# Minibinder contacts with a Pseudonocardia A/B barrel protein

A tryptophan on a β-strand, beside a helical stretch bearing a lysine and two glutamates, marks this site on a stress-response A/B barrel domain-containing protein from Pseudonocardia. All structures and outcomes here are computational predictions, untested in the laboratory.

Target sequence: MLSHTVLFRLRRPFDDEQRAEFVAALRTFAAEAPLTAGPMTVTVNLGVRDPANARFADAALSATFTDAETFTSYLKHPRHQVLATEVLEPACASWLSLQAEVS

Starting binder: NEEEEENELFERMHRALKRLAIRYLRRRRRRRGRSGGESVALVVLAIARRFMSEDQYERFLDFLADKYSA

In silico complex, binder last:
Amino acid sequence: MLSHTVLFRLRRPFDDEQRAEFVAALRTFAAEAPLTAGPMTVTVNLGVRDPANARFADAALSATFTDAETFTSYLKHPRHQVLATEVLEPACASWLSLQAEVS
Amino acid sequence: NEEEEENELFERMHRALKRLAIRYLRRRRRRRGRSGGESVALVVLAIARRFMSEDQYERFLDFLADKYSA
């Protein structure tokens, strides 16, 4: 099993409405994310520390895939391309992606 | 090298295809209104698939996968 985690950082400045729209778009995608082995989850930074500090992400998504081949197919899937170009590119300053082995 | 040259071409093509897709969708919406399911990204992929070879299209998808990785 492969664990996939992405940490997103939004462009500054943004307001609560912009954050809510971004999170809603992530959750809409997650609800029908292709090729995952279980549900894709979306989490939002609580703001325990100052989120203006670039060490902190604004939101994350995570999912599990059967293997690396399936994950690669997910990256090539049209729904992923729609997410990336219509939601992530306009809203995010950056993101970091990690794939890890899950026992 | 050839891979770096091809990725630079794919980057330029991707920008150009996005511009074409935006123009196409604006013209279509003026004439018909919005159709369900159409987006700039989907129009880009449809154009690319029509005019690239299968091997080229697969490499274009690899390029996009690396670019976005989300």

The 70-residue binder has three helices and a short tail. Helix 1 reaches the target's E89, helix 2 covers its P78, Q81 and V82, and helix 3 faces its L75 and K76 before arriving at that tryptophan, W95. Each candidate mutates the best design so far and is compared with it, and its mutations carry forward only where stated.

## Helix 3 and the tail

The first candidate, L61Y with A70G, underperforms badly in silico. Binder L61 originally rests against target K76, while A70 hydrogen-bonds through its backbone to target H4, Y74 and H80. The variant has no reliable placement, possibly because tyrosine crowds the lysine or glycine loosens the tail.

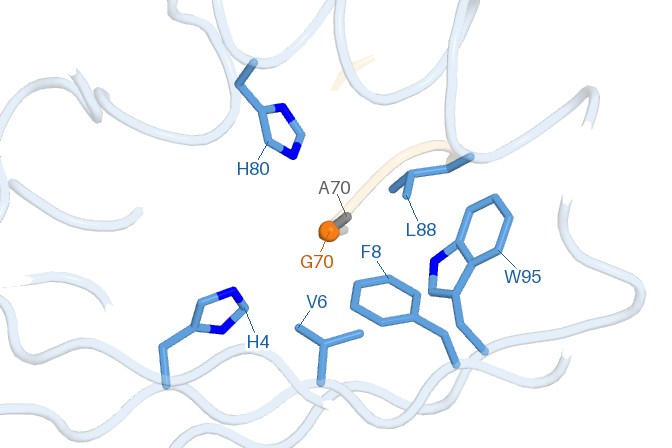
A70G near target H4, H80 and W95, with the old side chain in gray, the new in orange and target residues in blue. These views use one predicted model apiece and draw its polar contacts as dashes; the text counts only contacts that most of the models share.

E58M with Y68W is predicted to diminish binding. Methionine forfeits the salt bridge to target K76. Tryptophan keeps tyrosine's hydrogen bonds to target E89 and W95 and stays against A84, T85 and W95, but trades packing with E89 for Q81. The lost charge pair or the larger ring could be responsible.

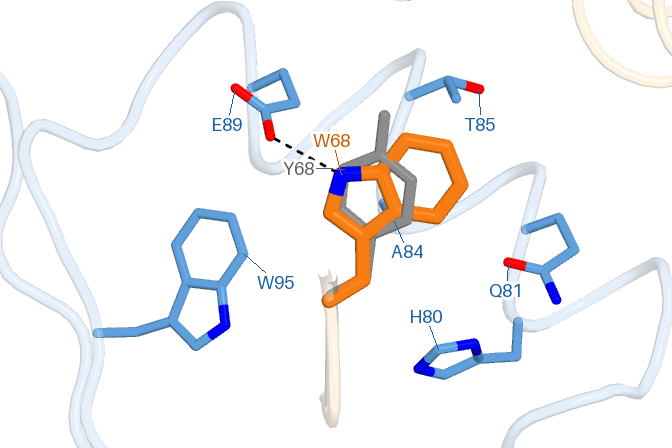
Y68W beside target A84, T85, E89 and W95.

Combining A41K, E58T and S69D is expected to give a much weaker binder. It cannot be positioned with confidence. Lysine may be too long for A41's seat against target Q81 and V82, threonine cannot form a salt bridge with K76, and aspartate adds charge where the tail's backbone bonds to target S97.

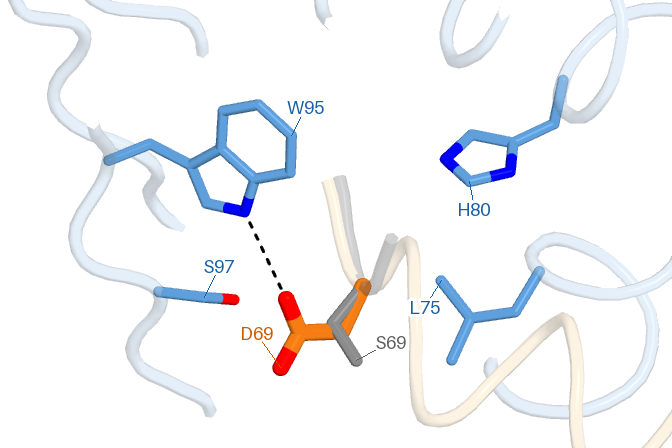
S69D near target L75, W95 and S97.

D62N with A70V underperforms. The salt bridge to target K76 becomes a neutral hydrogen bond. Valine reaches a largely hydrophobic pocket including target V6, F8, L88 and W95, but position 70 loses its backbone bond to H80, and binder Y68's backbone switches from W95 to H80. The extra packing apparently does not repay these changes.

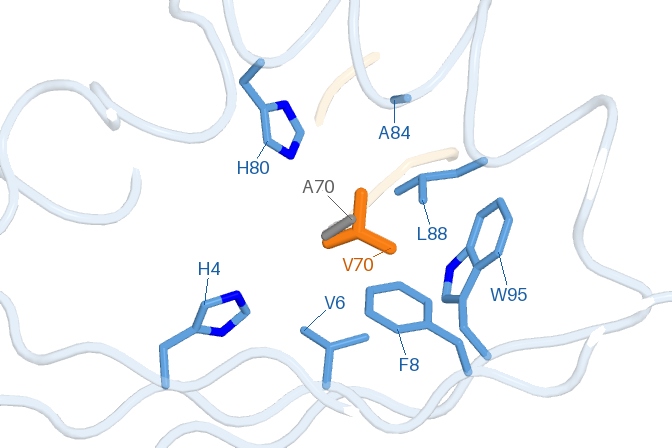
A70V among target V6, F8, L88 and W95.

A65I with Y68I is predicted to be very harmful. No dependable complex emerges. Isoleucine may crowd target L75, which A65 touches, and at position 68 it offers neither a ring for target W95 nor a hydroxyl for E89.

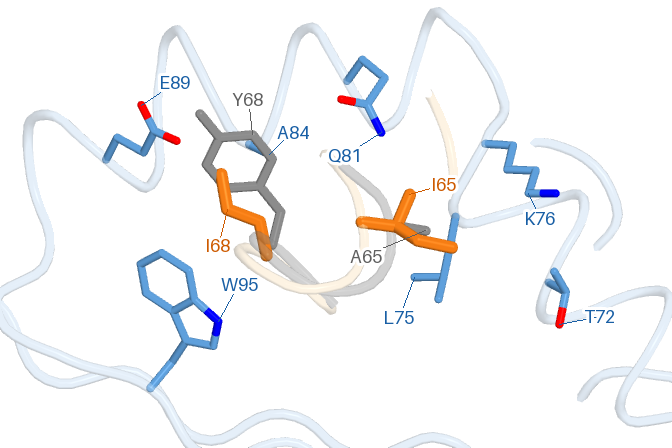
Y68I and A65I near target L75, E89 and W95.

S39H, L61A and Y68K together sharply diminish predicted binding. Binder S39 only grazes target V82 and E86 beforehand, so the likelier costs are a shorter side chain against K76 and the missing ring beside W95. The variant's position is too uncertain to tell.

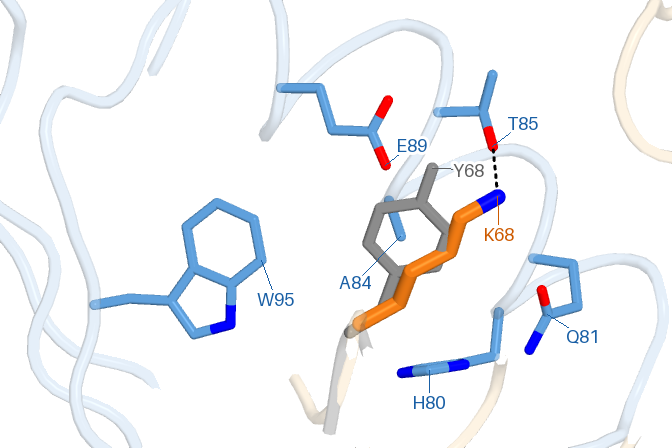
Y68K beside target T85, E89 and W95.

With L61D and S69H, the expected result is a weaker binder. Histidine keeps the backbone bond to target S97, adds another hydrogen bond there and touches L96. Aspartate lies against target K76 without forming a salt bridge, and binder E58 loses its own, perhaps because the acids crowd each other.

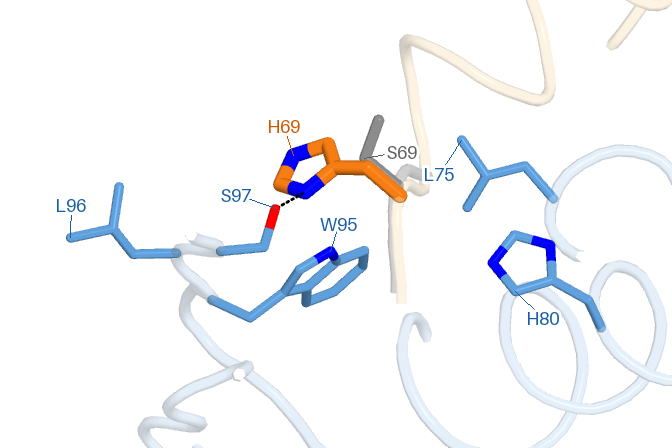
S69H near target L96 and S97.

## The E86 edge and the S97 strand

V40Y with L61Q also underperforms in silico. Tyrosine retains the backbone bond to target E86 and adds hydrogen bonds to T85 and E89. Glutamine still touches target K76, but binder E58 loses its salt bridge and binder L45 leaves target P78. Since both polar replacements of L61 coincide with losing that bridge, leucine may help position the lysine.

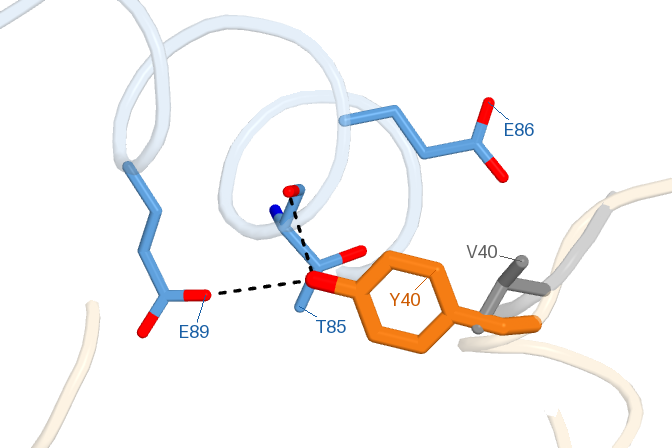
V40Y beside target T85, E86 and E89.

E8A with S69N is predicted to boost binding. Binder position 8 has no lasting target contact either way. Asparagine preserves the backbone bond to target S97 and adds packing and a further hydrogen bond there, while binder A41 gains contact with target T85. A compact amide plausibly suits this polar strand, though E8A may contribute. Both mutations carry forward.

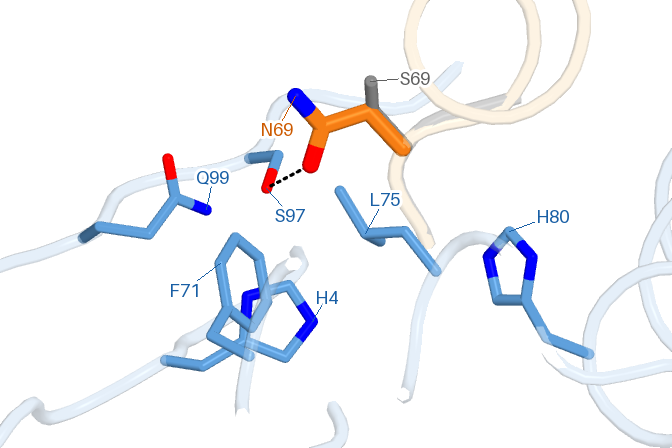
S69N near target L75, S97 and Q99.

V40E with D62H is predicted to be harmless, with no clear gain. Glutamate keeps the backbone bond to target E86, which needs no particular side chain. Histidine trades the K76 salt bridge for packing, and binder A41 exchanges its contact with target T85 for a backbone bond to E86. The D62 bridge thus seems dispensable in this combination.

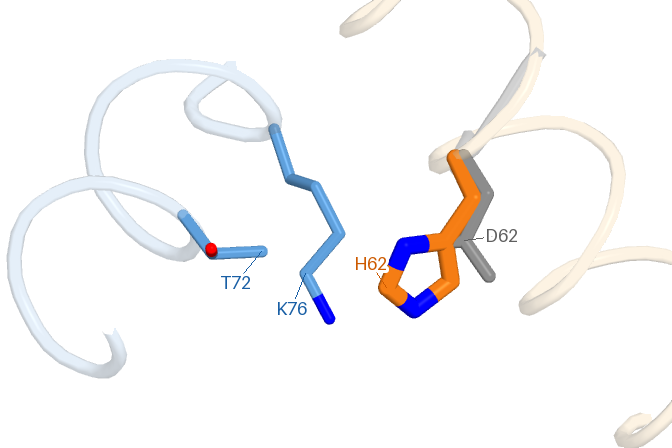
D62H near target T72 and K76.

V40K with Y68K underperforms by a wide margin. Although lysines might seem suited to target E86 and E89, no convincing arrangement appears. Position 40 previously bonds through its backbone, so losing Y68's ring and hydroxyl is the stronger suspect.

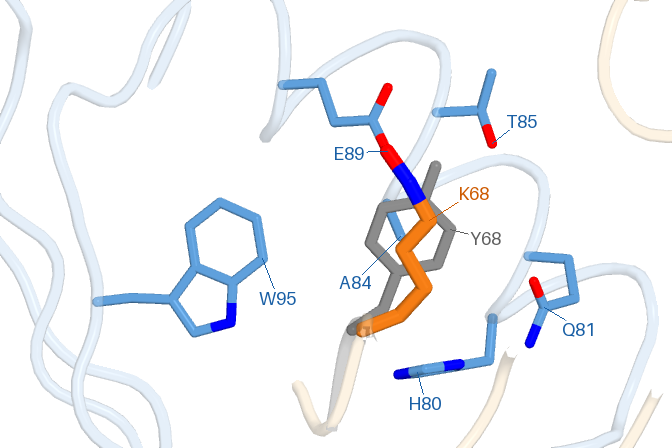
Y68K near target A84, E89 and W95.

The candidate carrying L61W, Y68D and A70W is expected to bind far more weakly. Its placement is unresolved. Aspartate replaces the ring with a charge likely to repel target E89, and the tryptophans may overfill the spaces by target K76 and H80.

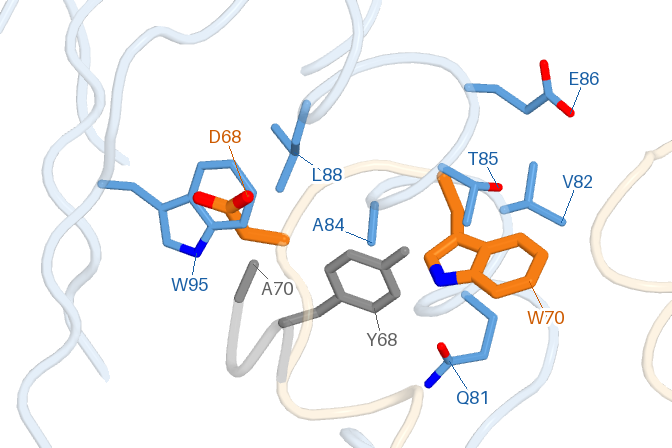
A70W and Y68D, overlaid on the earlier design's pose, near target A84, L88 and W95.

S39K with A41L is likewise predicted to be severely harmful. In the best design so far, S39 hydrogen-bonds to target E86 and A41 nestles against Q81, V82 and T85. The variant finds no trustworthy fit, and together with the A41K candidate it suggests little room at position 41.

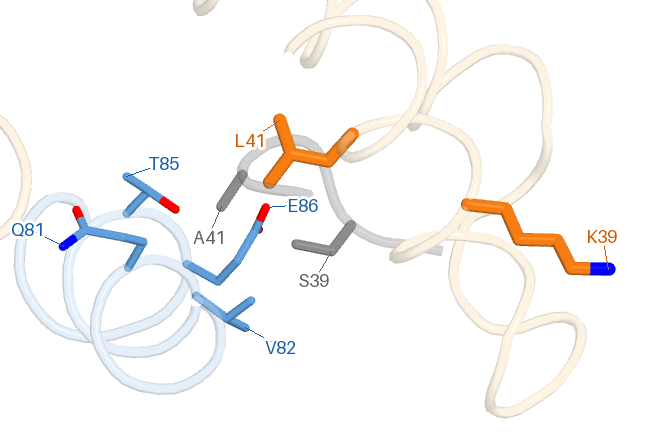
A41L and S39K, overlaid on the earlier design's pose, near target Q81, V82, T85 and E86.

## The T85–E89 flank and the periphery

R15Q, K18R and F63Y jointly outperform the best design so far in silico. Arginine maintains the salt bridge to target E89, and its broad charged group may suit that carboxylate. Binder positions 15 and 63 stay off the interface, while A41 swaps contact with target T85 for the E86 backbone bond. No single cause stands out, and all three mutations are kept.

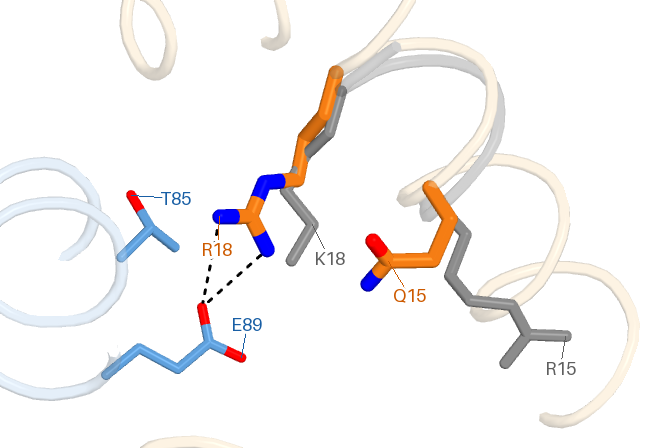
K18R and R15Q, shown with target T85 and E89.

L64I with Y68Q greatly diminishes predicted binding. Isoleucine still meets target Q81. Glutamine touches Q81 and A84 and keeps the backbone bond to W95, but loses packing with T85, E89 and W95 and the hydrogen bond to E89. Binder A41 also loses its bond to target E86. The backbone bond at position 68 appears insufficient without tyrosine's side chain.

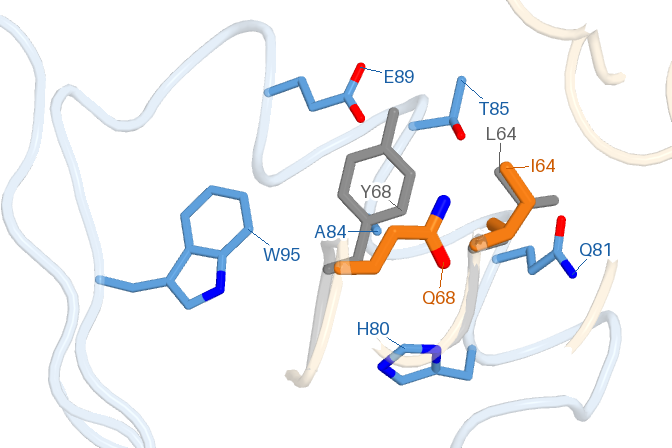
Y68Q and L64I near target Q81, A84 and W95.

I22R with V44A yields what is expected to be a stronger binder. Neither position holds a steady target contact before or after, although binder R18 now leans against target T85. A subtle repositioning of the helices is possible, but the contacts leave the gain largely unexplained. Both mutations are retained.

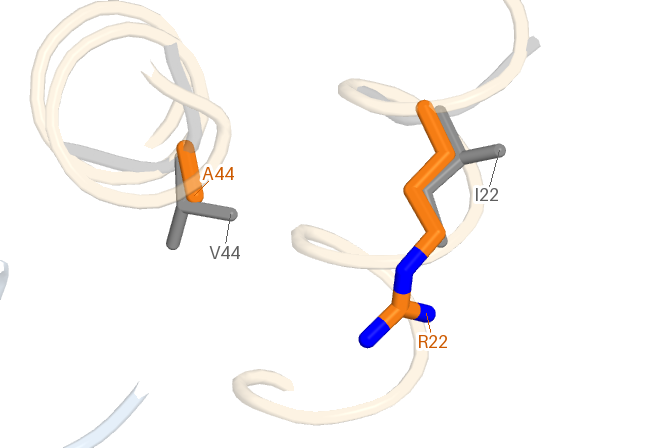
I22R and V44A, with no target residue close enough to draw.

L9Y with Q56M leaves predicted binding essentially unchanged. The old and new side chains alike stay clear of the target, consistent with the neutral result.

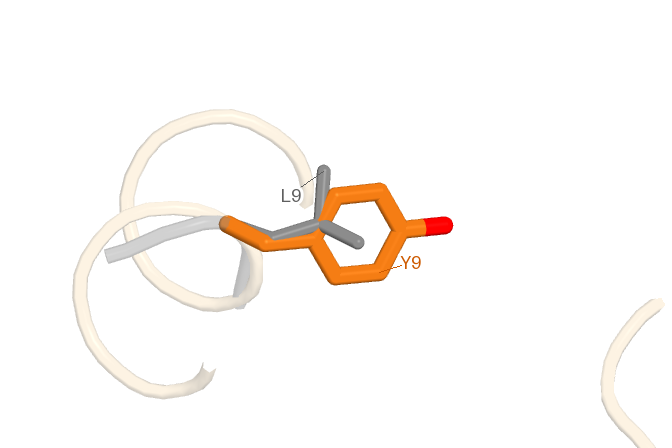
L9Y, with no target residue near enough to show.

## The P78–V82 surface and neighboring contacts

L45P with D62E is predicted to do great harm. Glutamate preserves the salt bridge to target K76, but proline abandons leucine's contacts with P78 and Q81. Binder V40 and A41 lose their bonds to target E86, and L42 leaves target V82. This spread of losses suggests that proline, lacking a backbone amide hydrogen, distorts helix 2.

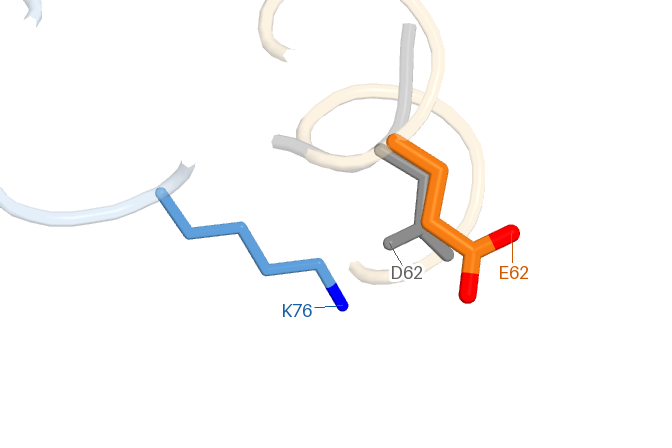
D62E beside target K76.

L42F, Y68P and N69R together underperform drastically in silico. The complex becomes too uncertain to assign contacts. Phenylalanine may crowd target P78 and V82, proline removes the ring beside W95 and constrains the backbone, and arginine replaces an asparagine that by now touches target L75 and hydrogen-bonds to S97 and Q99.

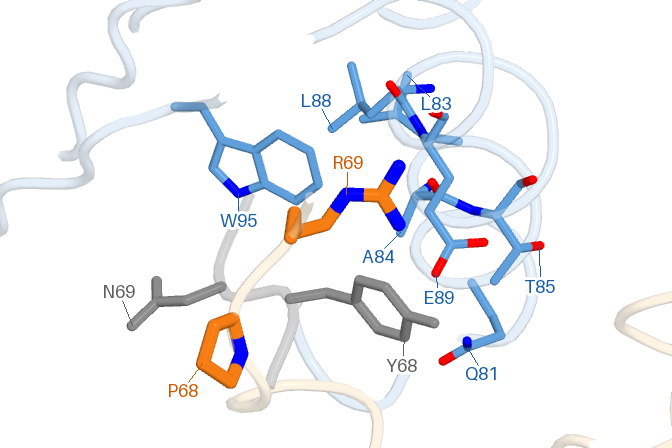
N69R and Y68P, overlaid on the earlier design's pose, near target T85, E89 and W95.

## The whole interface

The best design overall carries E8A, R15Q, K18R, I22R, V44A, F63Y and S69N. It is predicted to bind far more strongly than the start, with a confidently modelled interface. Of the mutated positions, only 18 and 69 steadily contact the target.

Final binder: NEEEEENALFERMHQALRRLARRYLRRRRRRRGRSGGESVALVALAIARRFMSEDQYERFLDYLADKYNA

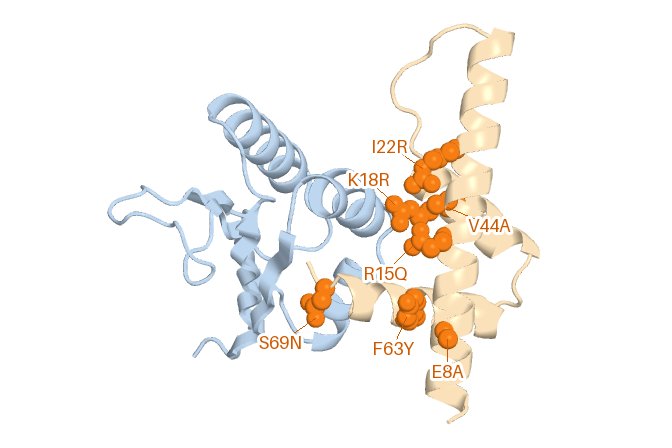
The final complex, with the target in pale blue, the binder in pale orange and side chains differing from the start as orange spheres.

## What this target wants

The predictions favor tyrosine at binder position 68, lying against target A84, T85 and W95 and hydrogen-bonding to E89. Every candidate replacing it fares worse, though each carries other mutations too. In the tail, they favor asparagine at 69 for target S97 and Q99, and alanine at 70, whose backbone meets target H4, Y74 and H80.

On helix 2, the preferred pattern is a small A41, leucines at 42 and 45 over target P78, Q81 and V82, and hydrogen bonds from positions 39 to 41 to target E86. Around target K76, the predictions favor L61 flanked by acids at 58 and 62, with 62 apparently more negotiable. Binder L64 and A65 supply nonpolar contact with target Q81 and L75, and a positive side chain at 18 complements target E89.

The models argue against proline within helix 2, bulk at 41 or 70, polar replacements for L61, and new contacts gained at the expense of existing salt bridges and backbone bonds.